The target was the DUF4296 domain-containing protein from Arenibacter.

Target sequence: MVKYLLPLILLFLISCNEEVVKKPKNLIQKDKMVSVLYDISLLNAGRSINQNILNEYDIVPMEYIYEKHGIDSLQLVNSDTYYASLPIVYEAIYTEVKERLENEEASINAKKEEAAKKASEKATELKKADSDEAKDGLPKT

Starting nanobody binder, numbered sequentially along the chain: QVQLQESGGGLVQAGGSLRLSCAVSGIDVSTAWTYWYRQAPGKQRELVAIITKRKPPAYADSAKGRFTISRDNTKNTVYLQMDNLKPEDTAVYYCNAERGVDDYWGQGTQVTVSS

Predicted starting complex, target first:
Amino acid sequence: MVKYLLPLILLFLISCNEEVVKKPKNLIQKDKMVSVLYDISLLNAGRSINQNILNEYDIVPMEYIYEKHGIDSLQLVNSDTYYASLPIVYEAIYTEVKERLENEEASINAKKEEAAKKASEKATELKKADSDEAKDGLPKT
Amino acid sequence: QVQLQESGGGLVQAGGSLRLSCAVSGIDVSTAWTYWYRQAPGKQRELVAIITKRKPPAYADSAKGRFTISRDNTKNTVYLQMDNLKPEDTAVYYCNAERGVDDYWGQGTQVTVSS
């Protein structure tokens, strides 16, 4: 009895189970995962990716993101759980999301600076025209 | 035909530096996620560093502060700068590029750090 128990215990020890977190069959690829998380980040920050699209679908913002990327909520949760179990990969995904957000902010700021420069040039041109007319002193017909 | 070719490995004393190169042909390296893995004798292959399409890197804890991954798009090449090398860094280092479902590996380059 006892001499058969030891071999049975050893068989249990060699029976390794798979990892707790399995790779889903419908895993969102890393590039798409970055795009999905980027869109979610903009939504959470109250920013619009595209104001015309957001206005059209503003009733259910997460369903818009799911439809845009051809995914569902369970697929996203399972994919996020899997990538979170790989800390280096997960960090790379979120770093890419951060880089995309910073690039978008830089683009918006550049457009704001160009618009402010044009407004400043227009205001200076109007002041110069007023000054030149007063300095000239000749009535125009 | 996609090919990845590692170079820059060799023998170095502890505290020294090496720069590994992964020359890529057949794809544009800027369209891929690129990884450095290493495998020491009798150990599982482990991820060391990642560079994404937009160049933000990520590192294993064992590499942070000592290793730097970078990419030169004009040379279609990814680098691993390894500083303050330790005997524990001795391994075959592999370059890996991932583009969508496609996965490409180099042959590996030996790094040996003597005490």

All structures and binding outcomes described here were predicted from models of the complex, and none was measured.

## Position 52, asparagine

Each variant was built on and compared with the reference, the best design so far, initially the starting nanobody. The first changed T to N at position 52 in CDR2, where threonine had packed against target A92 and E96 and hydrogen-bonded to E96. The predicted binding outlook was strongly negative. No reliable pose emerged, perhaps because the longer amide could not reproduce threonine's hydrogen-bond geometry.

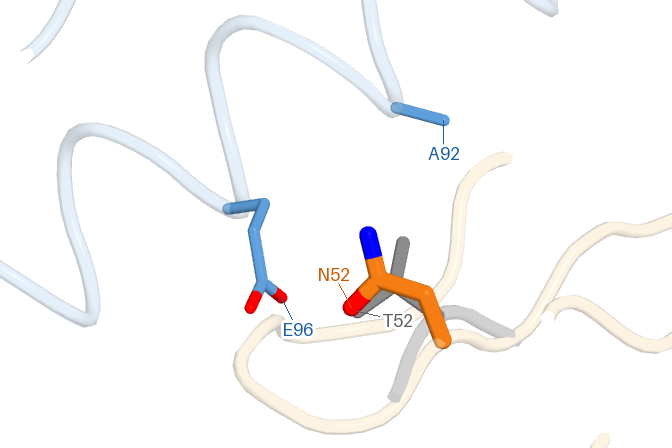
T to N at position 52, overlaid on the reference pose near target A92 and E96, with the old side chain gray, the new one orange and target residues blue. Only one of the repeated predictions is pictured each time, with dashes for its possible hydrogen bonds; the discussion ignores those that don't recur across predictions.

## Position 59, leucine

Binder Y59 in CDR2 only grazed target I88 and E91. Following substitution of Y to L at position 59, the target was predicted to be bound far worse than by the reference. The model could not place the binder confidently. Such faint contacts did not explain this, although the ring may have supported the nanobody's own structure.

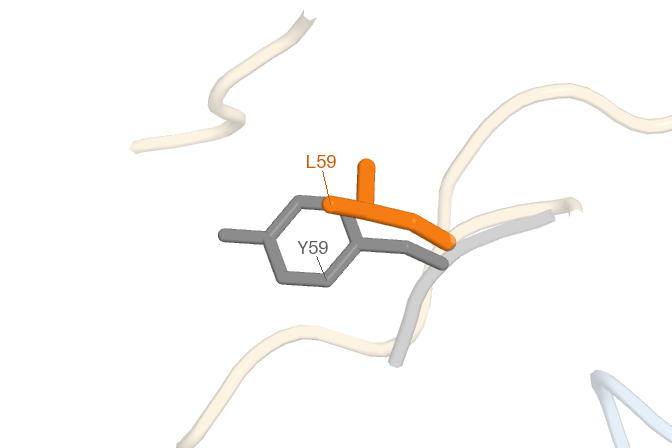
Y to L at position 59, with no target residue near enough to be drawn.

## Position 54, alanine

Binder R54 in CDR2 formed a salt bridge and a backbone hydrogen bond with target E96, and packed against both E96 and the like-charged R100. Changing R to A at position 54 was predicted to help binding, and this variant became the reference. Alanine kept the backbone bond and packed against target E99. Relief from repulsion by R100 plausibly outweighed the lost salt bridge.

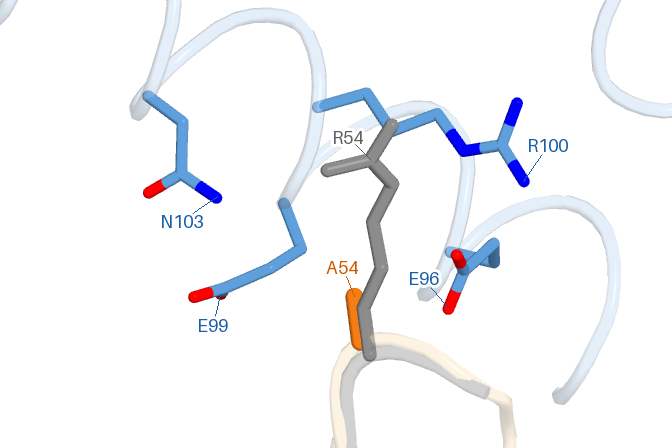
R to A at position 54, with target E96, E99, R100 and N103.

## Position 53, threonine

Binder K53 in CDR2 packed against target D31 and formed a salt bridge with it. For K to T at position 53, the computed outlook was strongly unfavorable. No dependable pose was found, suggesting that in this sequence background a short, neutral side chain could not replace the charge pair.

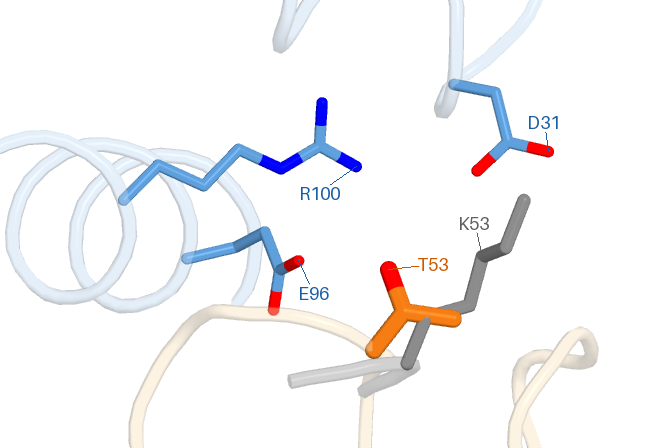
K to T at position 53, overlaid on the reference pose near target D31, E96 and R100.

## Positions 33, 35 and 56

This variant combined W to F at position 33 and Y to D at position 35, both in CDR1, with P to N at position 56 in CDR2. W33 had packed against target K30, V34, A92 and I93 and hydrogen-bonded to target D31. Y35 had brushed target K30, and P56 had rested on target T95 and E99. Following these substitutions, the target was expected to be bound worse than by the reference.

Binder D35 gained a salt bridge to K30, and N56 hydrogen-bonded to E99 while still touching T95. F33 packed against target K30, D31 and V34, but lost A92, I93 and the hydrogen bond, for which phenylalanine has no donor. Binder I50 left target I88 and V89 for K30, and binder K53 approached the like-charged target R100. Lost hydrophobic packing may have outweighed the polar gains, although no substitution could be blamed individually.

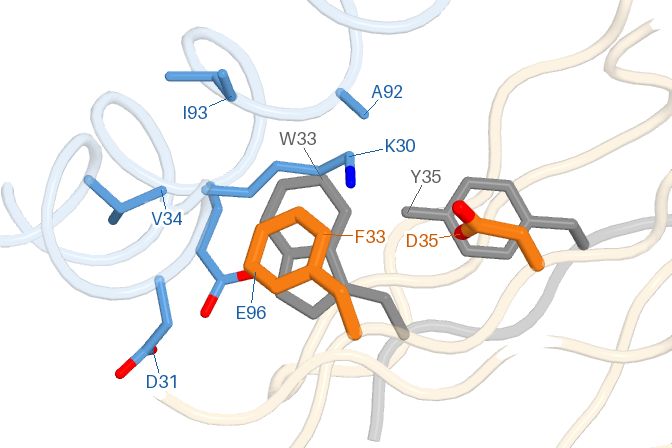
W to F at position 33 and Y to D at position 35, with target K30, D31, V34, A92, I93 and E96.

## Position 58, lysine

Binder A58 in CDR2 lay against target E91 and A92. Changing A to K at position 58 was predicted to hurt binding severely. The complex had no well-defined pose. Although lysine could in principle pair with E91, there was probably too little room for it against the helix.

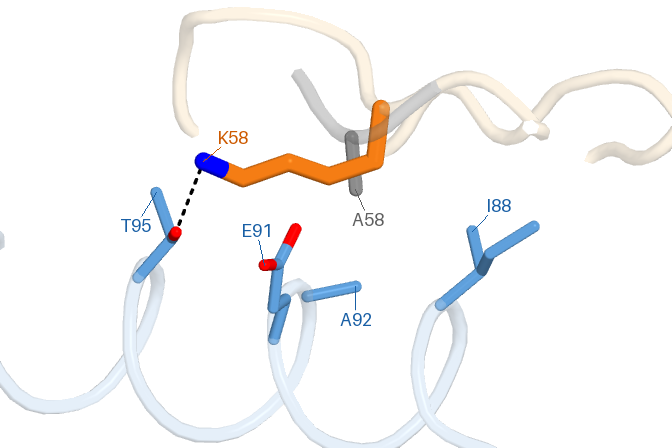
A to K at position 58, with target I88, E91, A92 and T95.

## Position 58, arginine

The same alanine, with its contacts to target E91 and A92, was next changed from A to R at position 58. The modelled outlook was strongly negative. Again the binder could not be placed reliably, consistent with a site where size mattered more than complementary charge.

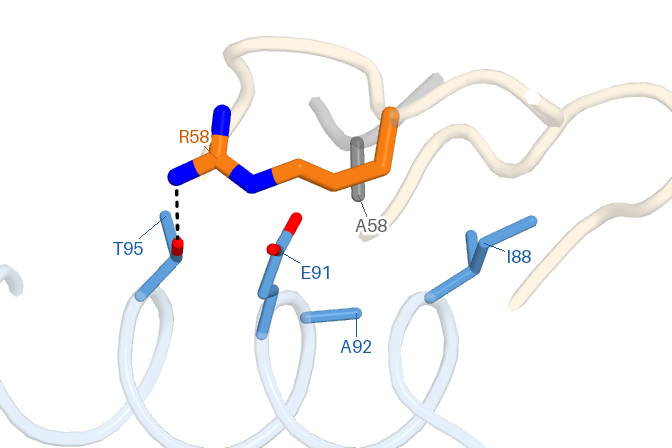
A to R at position 58, with target I88, E91, A92 and T95.

## Positions 50, 59 and 100

This variant combined I to R at position 50 and Y to G at position 59 in CDR2 with G to K at position 100 in CDR3. I50 had packed against target I88, V89 and A92. Y59 had lightly touched target I88 and E91, as G100 had target Q29 and D31. Following these substitutions, the target was predicted to be bound far worse than by the reference. No credible pose remained. Placing a charge on a hydrophobic patch was one possible cause, but the three effects were inseparable here.

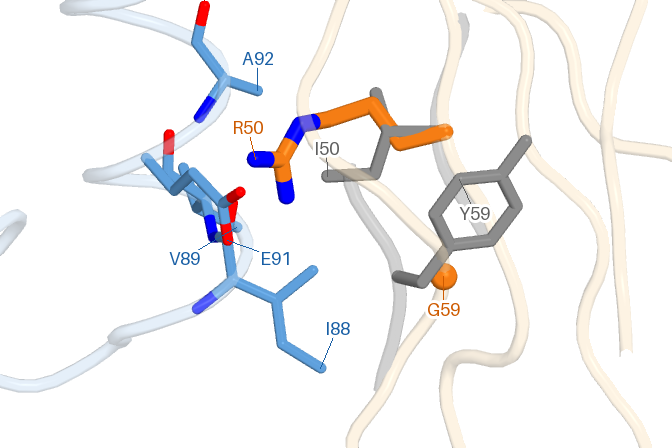
I to R at position 50 and Y to G at position 59, overlaid on the reference pose near target I88, V89, E91 and A92.

## Position 35, proline

Binder Y35 made only marginal contact with target K30. Changing Y to P at position 35 was expected to hurt binding greatly. The model settled on no convincing pose. Proline lacks a backbone amide hydrogen and may have disturbed the strand carrying binder W33.

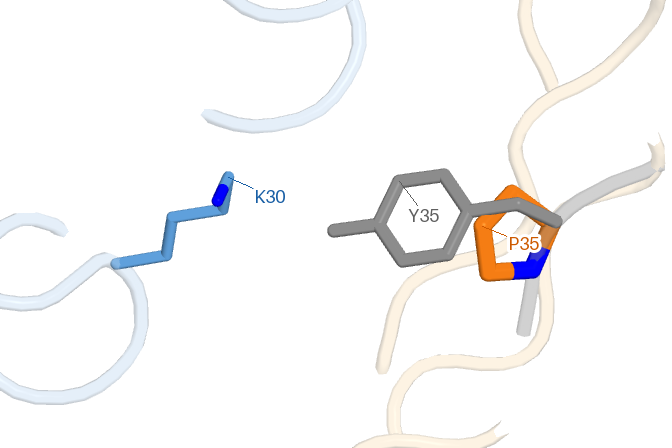
Y to P at position 35, overlaid on the reference pose near target K30.

## Position 56, threonine

Binder P56 packed against target T95 and E99. For P to T at position 56, the predicted outlook was positive, and the variant became the reference, retaining A54. T56 packed only against T95, and binder T52 lost its packing on target A92. These contacts did not account for the gain, though removing proline's constraint may have let the loop settle more favorably.

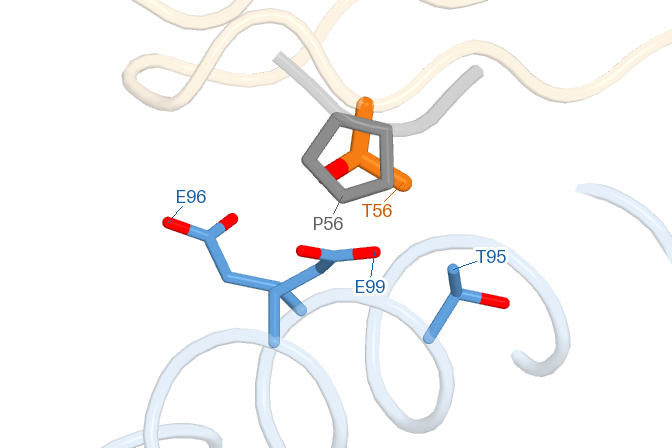
P to T at position 56, with target T95, E96 and E99.

## Position 100, isoleucine

Binder G100 in CDR3 just reached target Q29. Following substitution of G to I at position 100, the target was predicted to be bound far worse than by the reference. Isoleucine made no more contact than glycine, while the pose shifted and binder W33 and E98 lost their packing on target I93 and K30, respectively. The loop may have needed glycine's small size or backbone freedom.

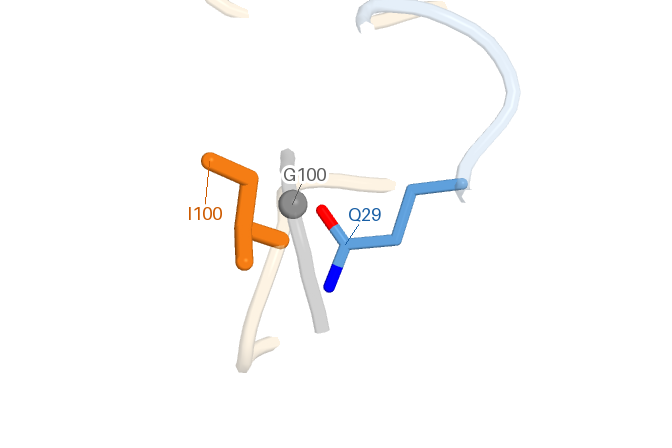
G to I at position 100, with target Q29.

## Position 50, arginine

Binder I50 covered target I88, V89 and A92. Changing I to R at position 50, this time alone, was predicted to hurt binding severely. No trustworthy pose was obtained. This substitution was thus damaging by itself, probably because it forced a large, charged group against nonpolar side chains.

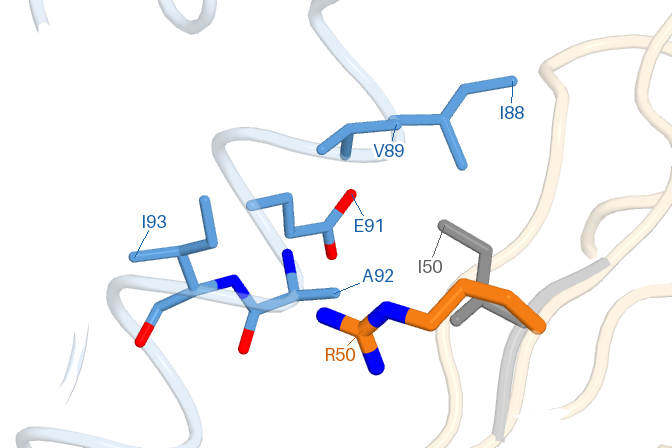
I to R at position 50, overlaid on the reference pose near target I88, V89, E91, A92 and I93.

## Position 52, leucine

Binder T52 hydrogen-bonded to target E96. For T to L at position 52, the computed outlook was strongly negative. The binder's placement became uncertain. Leucine is larger and has no side-chain donor, so this result and the asparagine variant together suggested a need for a compact residue with a well-placed hydroxyl.

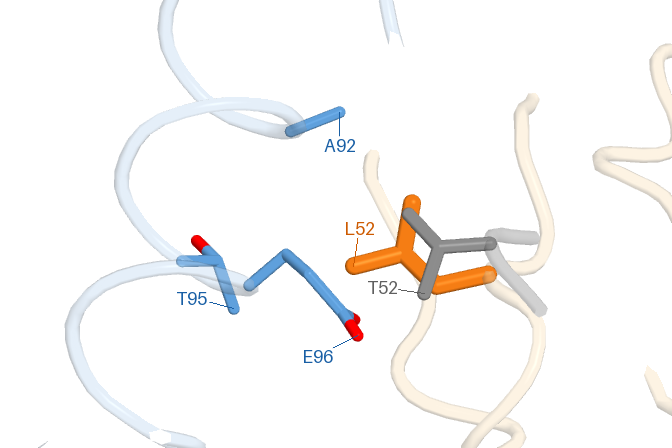
T to L at position 52, with target A92, T95 and E96.

## Position 50, valine

Binder I50 rested on target I88, V89 and A92. Following substitution of I to V at position 50, the target was expected to be bound about as well as by the reference, which was retained. Valine only skimmed I88 and A92, but binder T56 gained packing on target E96, and binder A58 on target I88. These neighbors may have compensated for the smaller, still nonpolar side chain.

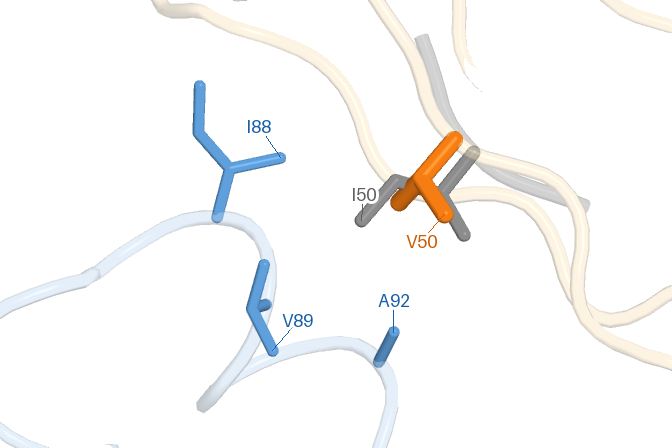
I to V at position 50, with target I88, V89 and A92.

## Position 58, tyrosine

Binder A58 still packed against target E91 and A92. Changing A to Y at position 58 was predicted to hurt binding greatly. As with lysine and arginine, no clear pose resulted. Because tyrosine is uncharged, bulk was the likeliest explanation common to all three.

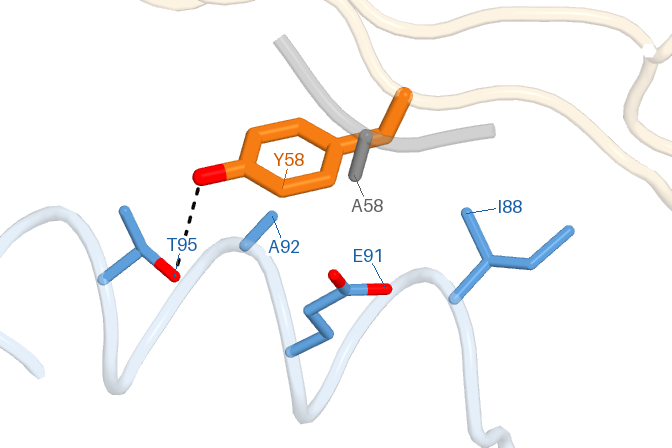
A to Y at position 58, with target I88, E91, A92 and T95.

## Position 30, glycine

Binder S30 in CDR1 had no persistent contact with the target. For S to G at position 30, the predicted outlook was roughly neutral, and the reference was unchanged. Glycine likewise made no steady contact, which probably explained the tolerance. Binder E98 lost its packing on target K30 without evident cost.

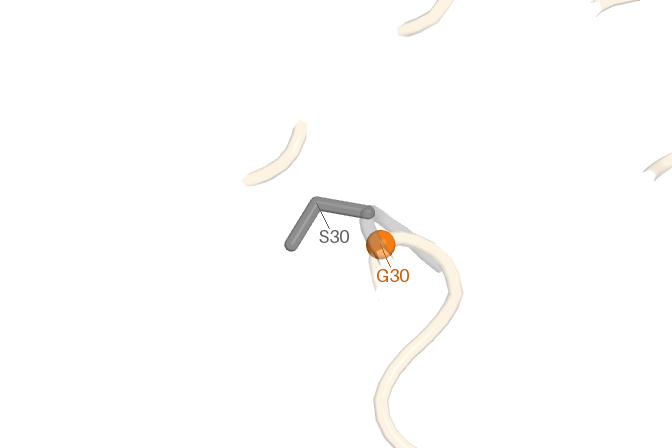
S to G at position 30, with no target residue near enough to be drawn.

## Positions 31, 53 and 57

This variant combined T to D at position 31 in CDR1 with K to T at position 53 and P to T at position 57 in CDR2. Binder T31 and P57 had no lasting target contacts, whereas K53 packed against target D31 and formed a salt bridge with it. Following these substitutions, the target was predicted to be bound better than by the reference, and all three were carried forward.

Binder T53 hydrogen-bonded to target D31, and binder A54 and T56 gained packing on target E96. The new residues at 31 and 57 made no steady contacts. T53 had fared very poorly earlier, so its effect apparently depended on the accompanying substitutions, on T56, or on both. A reshaped CDR2 was a plausible explanation, but no single substitution could be credited.

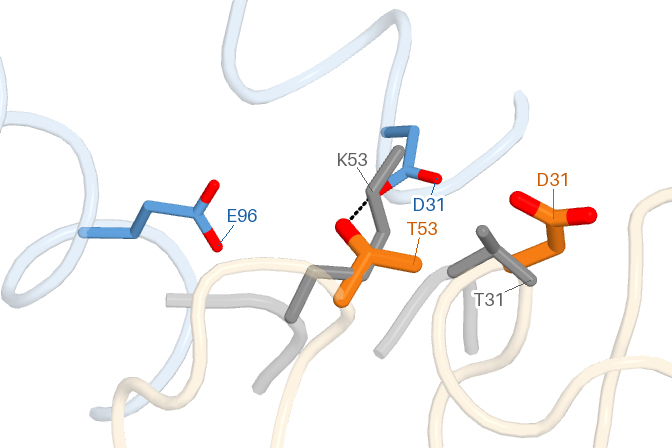
K to T at position 53 and T to D at position 31 of the binder, with target D31 and E96.

## The resulting design and the target's preferences

This last variant was the best overall and was predicted to bind far better than the starting nanobody. It carried D31, T53, A54, T56 and T57 in place of the original residues.

Final sequence: QVQLQESGGGLVQAGGSLRLSCAVSGIDVSDAWTYWYRQAPGKQRELVAIITTAKTTAYADSAKGRFTISRDNTKNTVYLQMDNLKPEDTAVYYCNAERGVDDYWGQGTQVTVSS

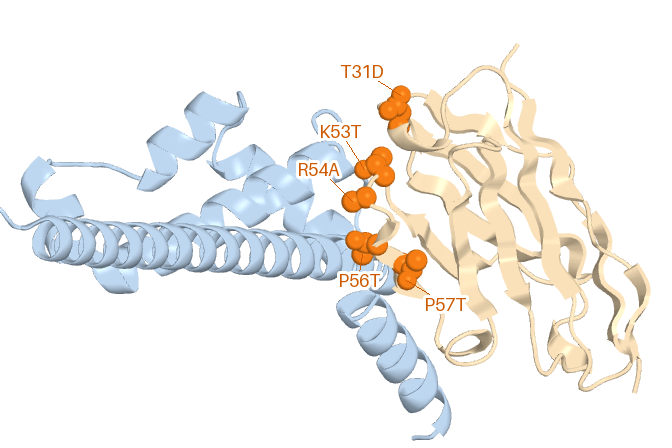
The final complex, with the target pale blue, the binder pale orange and side chains that differ from the start as orange spheres.

In the confidently modelled final interface, the predictions favored nonpolar cover for the target's helical patch at I88, V89, A92 and I93. Binder L47 and I50 supplied aliphatic side chains, with valine tolerated at 50. Binder W33 spanned target K30, A92 and I93 while hydrogen-bonding to target D31. Position 58 suited a small residue against target E91 and A92.

Around this patch, the predictions favored compact CDR2 side chains facing the target's acidic groups. Binder T52, T53 and T56 hydrogen-bonded to target E96, D31 and E99, respectively, although T53 was favorable only in combination. Alanine at 54 packed against E96 without bringing positive charge near target R100. Salt bridges joined binder E98 to target K30 and framework K64 to target E91.

The predictions disfavored bulk at binder position 58, arginine at 50, asparagine or leucine at 52, and proline at 35. They also favored keeping binder Y59 and G100, whose slight contacts gave little warning of the cost of replacing them.